# Antibody variants against an SgcJ/EcaC family oxidoreductase

The target is an SgcJ/EcaC family oxidoreductase from Pseudomonadota, possibly a single domain of that protein.

Target sequence: MSTPHEDEQAIQTLIAQWARAVSAGDLDGILACYAEDVEAYDAIGRLRFQGLEAYGAHWRECMAYCNNGMVFDVHEPRVRVDGDLAVSYFPVRCGGENDKGKEQVGWMRMSSAYQRLNGQWKIVHEHSSVPFDPMTLKIMEDAAP

Starting antibody Fv: VH: QVQLKESGPGLVAPSQSLSITCTVSGFPDTNPGTNWVRQPPGKGLEWLGMILVSPLQFYNSALKSRLSISKDNSKSQVFLKMNSLHTDDTARYYCARNVESFSEYWGQGTTLTVSS VL: DIQMTQSPASLSASVGETVTITCRASGNDEDINAWYQQKQGKSPQLLVYYDDDFADGVPSRFSGSGSGTQYSLKINSLQPEDFGSYYCQHWEDFGLTFGGGTKLEIK

The predicted pose of the binder on its target:
């Protein structure tokens, strides 16, 4: 029986694995982190995605149109665990590189929920967003931790 | 009022690289995003890619290995680079600013000829 | 990636006639569509988005419609200023595709 500290470390490891898969464009590695019945609120596309078939198709479209090797750095993830449930929340530095190798990046924030299923932690809910300025209705490009 | 203007080299040899600059004026921002579109002589429009505010980049999947889009908000500029040029890349190149999902503001375009 | 079939490729019509241009997408029927007009020697201009919302200043004789993966642009009572090329556009979450275009010539 794992301790809360061991469970927190397992979630931190899952977050790191997920972020590496995103950065590498490893679709199979990304999708392996999710439960079959995941519900996701992505910042791009529809209001919500229900189930891994729908959300997997969304990830596949993203990977088809983006360059491989995205910048995708999780910043100081917070994790809370209670039994077989956990939550995480963190800013993410994301973007790409220009043709001179210089990073062009911005910040978003994510909250995720996890459930231990058959002895393994899986993402059951994921929510990502960027802040916007209500006066201009534009994304706040300068927002950062 | 938003205005866009493309500036490029005009003539480039095959196998070389293209760099085109889109300068945005009226409002010095590239929010909500900028598309690049080309039109070969006598042909239709072809979407090349876009850069969003966050600054995620998405490209025509057939061309993405040769394309790079970047921006410099301090200069109100968006850049298109295309490597390994072919004569088939001869076209008029446009930048266009999105409103929501659609390109409402277009530059006048700049012509690229790829020829030795 | 999305394939767009736009028809007809060219069209001749008289002033006062009604014409219809169609596009068919190979992709998801939940995707968003738009129509652009391009006059000779000019940049494209947005006409219609979300199938039936119009850009500012577009005459009421233009109408759009769509059902599933098939979309139409109709021009009632064609005017001389309406000639040019028309392009449909299909937008996915991360990418765009234009139709092949329709050249509309006035008889």

Numbering runs sequentially along each chain. The target's site includes a helical stretch from His58 to Tyr65, loop residues such as Ile44, Arg46 and Glu141, and strands bearing Cys94, Gln104 to Met108, Lys138 and Ile139. All structures and binding effects here are computed predictions, not measurements.

## Variant 1

Q: What follows from heavy N31D in CDR-H1 together with heavy P55N in CDR-H2?

A: The pair is predicted to impair binding severely. Heavy Asn31 originally lies against target Lys138 and hydrogen-bonds to the Ile139 backbone, while heavy Pro55 rests on target Gln104 and Val105. The variant has no reliable pose, so neither substitution can be singled out.

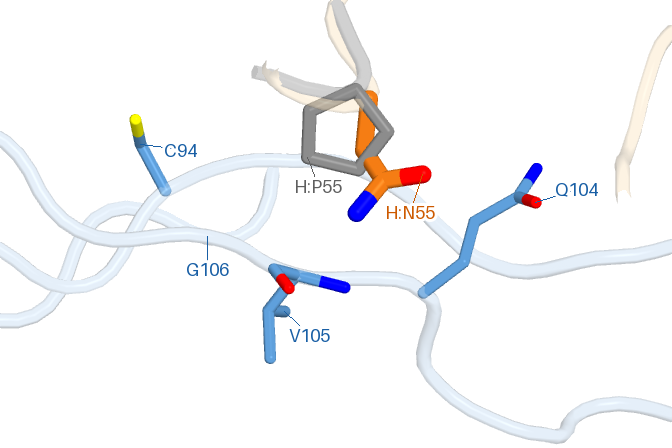
Heavy P55N overlaid on the earlier pose, with the old side chain gray, the new one orange, and target Cys94, Gln104, Val105 and Gly106 blue. In every panel, a dashed line is a polar contact in that particular model; a bond that most other predictions lack is treated as absent in the text.

## Variant 2

Q: How does heavy Y59L, in CDR-H2, fare?

A: It is predicted to bind far worse. Heavy Tyr59 shares a backbone hydrogen bond with target Tyr65 and leans on Asn67; with leucine, the complex cannot be placed confidently. A flat ring may support this region better than a branched side chain.

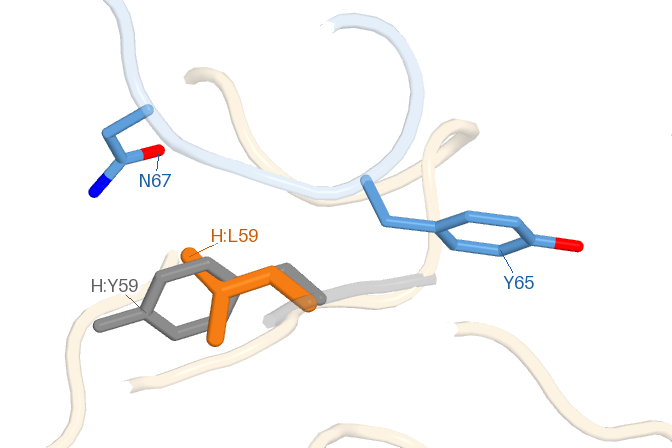
Heavy Y59L overlaid on the earlier pose, near target Tyr65 and Asn67.

## Variant 3

Q: What happens with heavy R97A in CDR-H3 plus light G95N in CDR-L3?

A: Predicted binding falls sharply. Alanine removes a positive charge near target Lys138, while asparagine adds bulk where light Gly95 grazes target Glu61 and Tyr65. Crowding might outweigh any relief from repulsion, but no dependable pose emerges to show it.

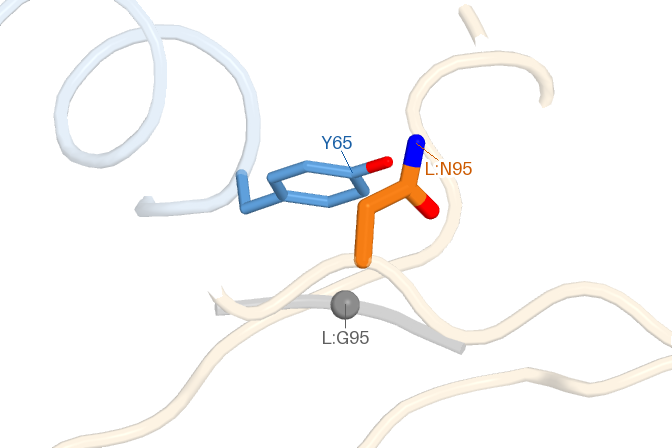
Light G95N overlaid on the earlier pose, beside target Tyr65.

## Variant 4

Q: What do heavy D29E in CDR-H1 and heavy P55F in CDR-H2 do?

A: They are predicted to improve binding, and this variant becomes the running best. Heavy Glu29 gives up aspartate's faint contact with target Lys138. Heavy Phe55 covers target Gln104 and Val105 as proline did, but offers a broader nonpolar face. Heavy Leu56 and Phe58 gain packing on target Gly95 and Cys62, respectively, although heavy Lys71 loses its salt bridge to target Glu141. The ring may help, but its effect is not isolated.

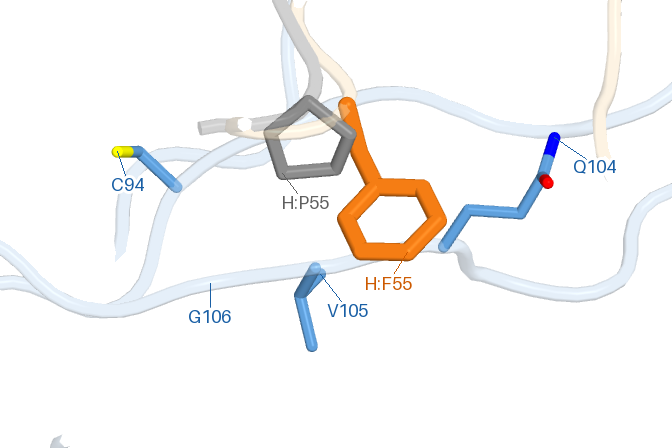
Heavy P55F with target Cys94, Gln104, Val105 and Gly106.

## Variant 5

Q: What is the effect of heavy I51P in CDR-H2?

A: The variant is predicted to bind much worse. Heavy Ile51 only brushes target Gln104, and proline makes no lasting contact. Further along, heavy Phe55 shifts from target Gln104 to Cys94, and the packing that heavy Leu56 and Phe58 just gained disappears. Proline probably distorts the backbone that positions them.

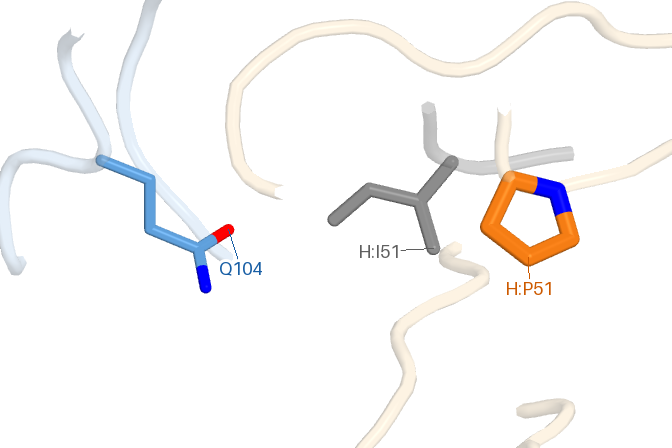
Heavy I51P near target Gln104.

## Variant 6

Q: How does light D93T, in CDR-L3, compare with the running best?

A: It is predicted to bind worse. Light Asp93 sits against target Gly45, hydrogen-bonds to His58, forms a salt bridge with Arg46 and bonds through its backbone to Glu61. Threonine trades all this for packing on target Ile44, apparently too little even though it removes a negative charge near Glu61.

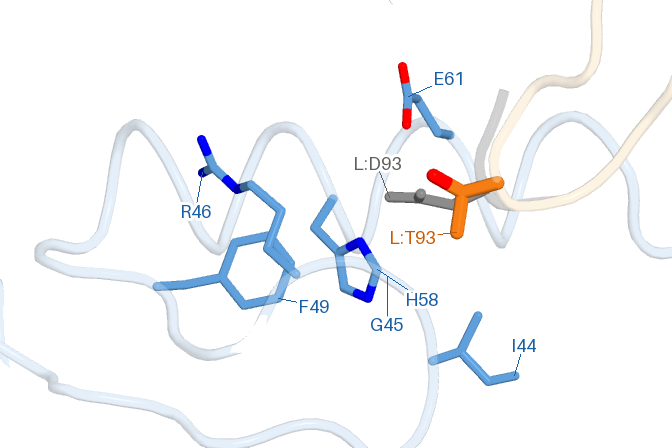
Light D93T among target Ile44, Gly45, Arg46, Phe49, His58 and Glu61.

## Variant 7

Q: What about light D93G at the same position?

A: This substitution is also predicted to impair binding. Glycine only skims target Ile44. Like threonine, it loses both aspartate's side-chain interactions and the backbone hydrogen bond to target Glu61, which may explain their shared outcome.

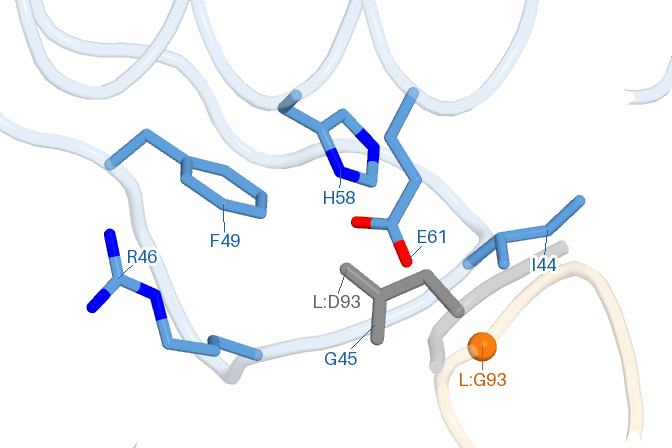
Light D93G among target Ile44, Gly45, Arg46, Phe49, His58 and Glu61.

## Variant 8

Q: What results from heavy S54V and Y59F in CDR-H2, combined with light D93S?

A: The combination is predicted to bind better and becomes the running best. Heavy Ser54 has only glancing contacts, whereas valine settles against target Gly106, Met108, Val130 and Glu141, with a backbone hydrogen bond to Glu141. This largely nonpolar patch plausibly suits it.

Heavy Phe59 preserves tyrosine's contacts without the hydroxyl. Light Ser93 loses aspartate's side-chain interactions but, unlike threonine and glycine, retains the backbone bond to target Glu61. The gain cannot be assigned to any one substitution.

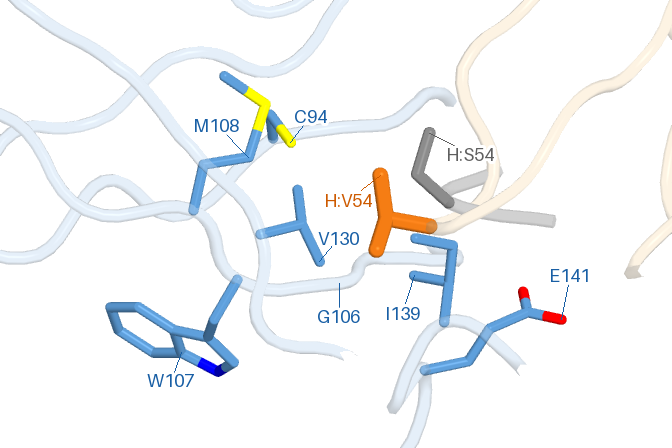
Heavy S54V with target Cys94, Gly106, Trp107, Met108, Val130, Ile139 and Glu141.

## Variant 9

Q: How do heavy N31L, light F94R and light G95S work together?

A: They are predicted to impair binding greatly, leaving no trustworthy pose. Leucine cannot make side-chain hydrogen bonds where heavy Asn31 meets target Ile139. Arginine puts a charge where light Phe94, in CDR-L3, nestles among target Ile44, His58, Glu61, Cys62 and Tyr65, and serine enlarges its neighbour. Any of these could contribute.

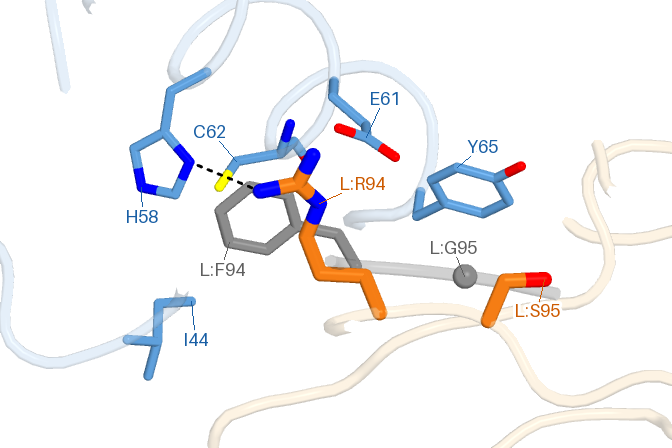
Light F94R and G95S with target Ile44, His58, Glu61, Cys62 and Tyr65.

## Variant 10

Q: What does heavy V54I change?

A: Isoleucine is predicted to improve binding, making this the running best. It keeps valine's contacts, reaches target Cys94 and adds a backbone-to-backbone hydrogen bond with target Gly106. The extra carbon seems to fill the patch more completely and seat the loop against the strand.

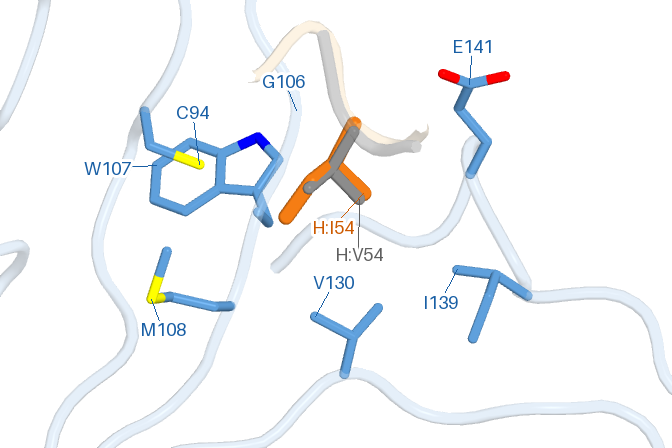
Heavy V54I with target Cys94, Gly106, Trp107, Met108, Val130, Ile139 and Glu141.

## Variant 11

Q: What comes of heavy F58P in CDR-H2?

A: Modelled binding is far worse. Heavy Phe58 spans target Ile44, Tyr65 and Cys66, while proline scarcely reaches Tyr65. Heavy Ile54 also slips from target Cys94 and Gly106 toward Gln104, suggesting that the aromatic ring helps hold the whole loop in place.

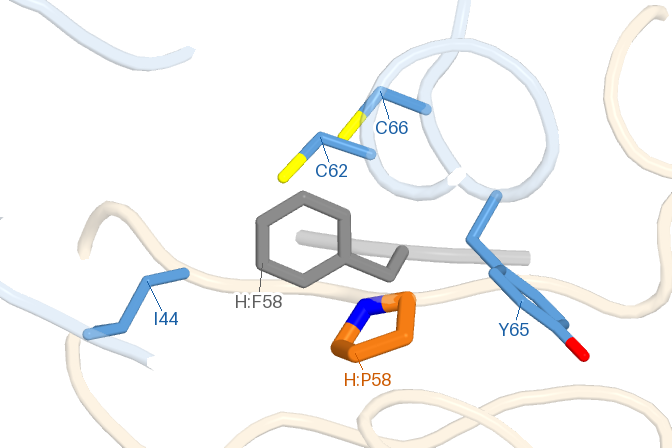
Heavy F58P with target Ile44, Cys62, Tyr65 and Cys66.

## Variant 12

Q: How does heavy F58G fare alongside light E30D in CDR-L1?

A: This variant is predicted to bind much worse. Heavy Gly58 hardly meets target Tyr65, and heavy Ile54 shifts again. The shorter light Asp30 loses glutamate's salt bridge to target Arg46. The resemblance to F58P points to the missing ring, although the lost salt bridge may matter too.

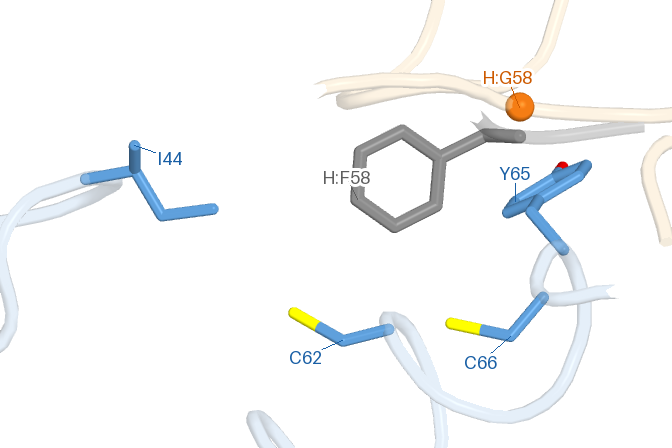
Heavy F58G with target Ile44, Cys62, Tyr65 and Cys66.

## Variant 13

Q: What happens with heavy I54N?

A: Asparagine is predicted to impair binding. Close packing and the backbone bonds to target Gly106 and Glu141 give way to faint contacts like those of the original serine. The two side chains are similar in size, so asparagine's polarity is the likely mismatch.

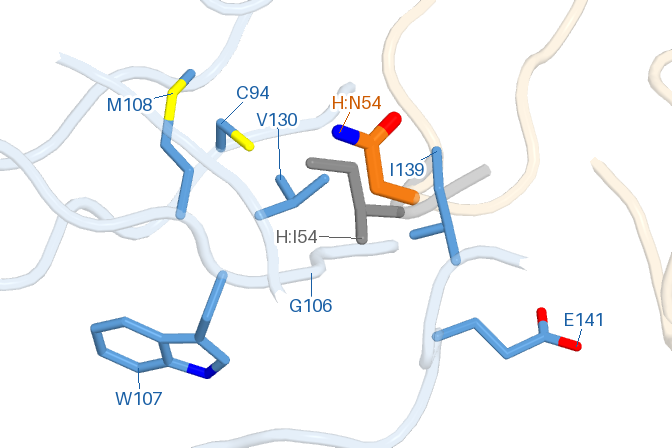
Heavy I54N with target Cys94, Gly106, Trp107, Met108, Val130, Ile139 and Glu141.

## Variant 14

Q: What is the result of heavy F59L with light E92P and F94I in CDR-L3?

A: Together they are predicted to bind worse. Light Pro92 removes a like charge beside target Glu61 but also most of the packing there. Light Ile94 keeps phenylalanine's contacts except target His58, and heavy Ile54 loses packing on target Gly106 and Glu141. Heavy Leu59 retains the contacts with target Tyr65 and Asn67, so these do not explain the earlier Y59L result. Each substitution's share is unresolved.

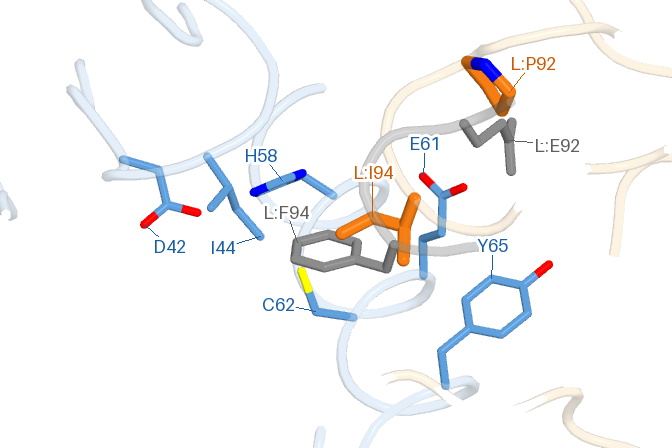
Light F94I and E92P with target Asp42, Ile44, His58, Glu61, Cys62 and Tyr65.

## Variant 15

Q: What does light G95S do alone?

A: It is predicted to impair binding severely. Where glycine only grazes target Tyr65, serine presses against it and forms a hydrogen bond. Yet heavy Trp47, in the framework, loses its packing on that tyrosine, and heavy Leu56 leaves target Cys94. Even a small side chain seems to disturb the fit, consistent with both earlier variants that replace this glycine.

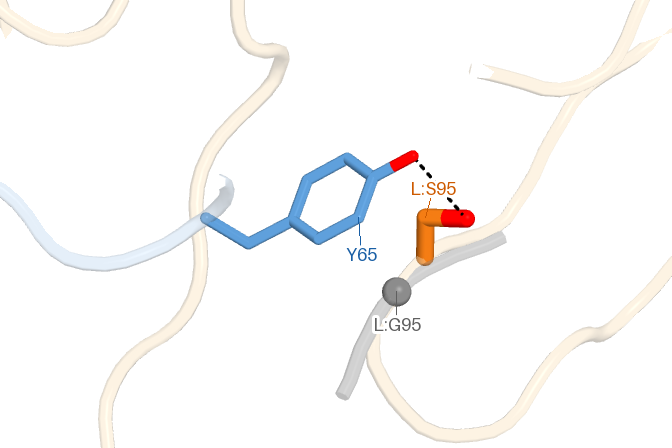
Light G95S beside target Tyr65.

## The overall best

Variant 10 is the overall best, carrying heavy D29E, S54I, P55F and Y59F with light D93S. It has a confidently modelled interface and is predicted to bind far better than the starting antibody.

Final sequence: VH: QVQLKESGPGLVAPSQSLSITCTVSGFPETNPGTNWVRQPPGKGLEWLGMILVIFLQFFNSALKSRLSISKDNSKSQVFLKMNSLHTDDTARYYCARNVESFSEYWGQGTTLTVSS VL: DIQMTQSPASLSASVGETVTITCRASGNDEDINAWYQQKQGKSPQLLVYYDDDFADGVPSRFSGSGSGTQYSLKINSLQPEDFGSYYCQHWESFGLTFGGGTKLEIK

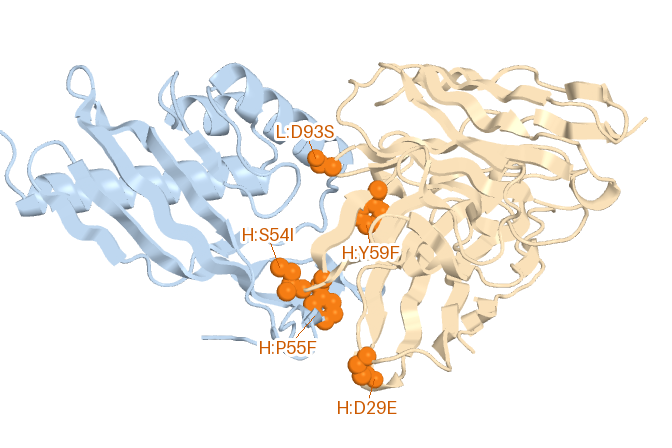
The final complex, with the target pale blue, the binder pale orange and side chains that differ from the start as orange spheres.

## What this target wants

Along the target's strands, the predictions favor a branched nonpolar residue at heavy 54, with isoleucine the best tried, filling the patch around target Cys94, Gly106, Met108 and Val130. Phenylalanine at heavy 55 fits over target Gln104 and Val105, though it is tested only in combination.

Around target Ile44 and Tyr65, they favor aromatic rings at heavy 58 and 59 and, less certainly, light 94, with glycine at light 95. At light 93, aspartate and serine both preserve the backbone bond to target Glu61. The best model also pairs light Glu30 with target Arg46 and heavy Lys71 with target Glu141.

The predictions argue against proline at heavy 51 or 58, a polar side chain at heavy 54, threonine or glycine at light 93, and added bulk at light 95, even when it brings a new hydrogen bond.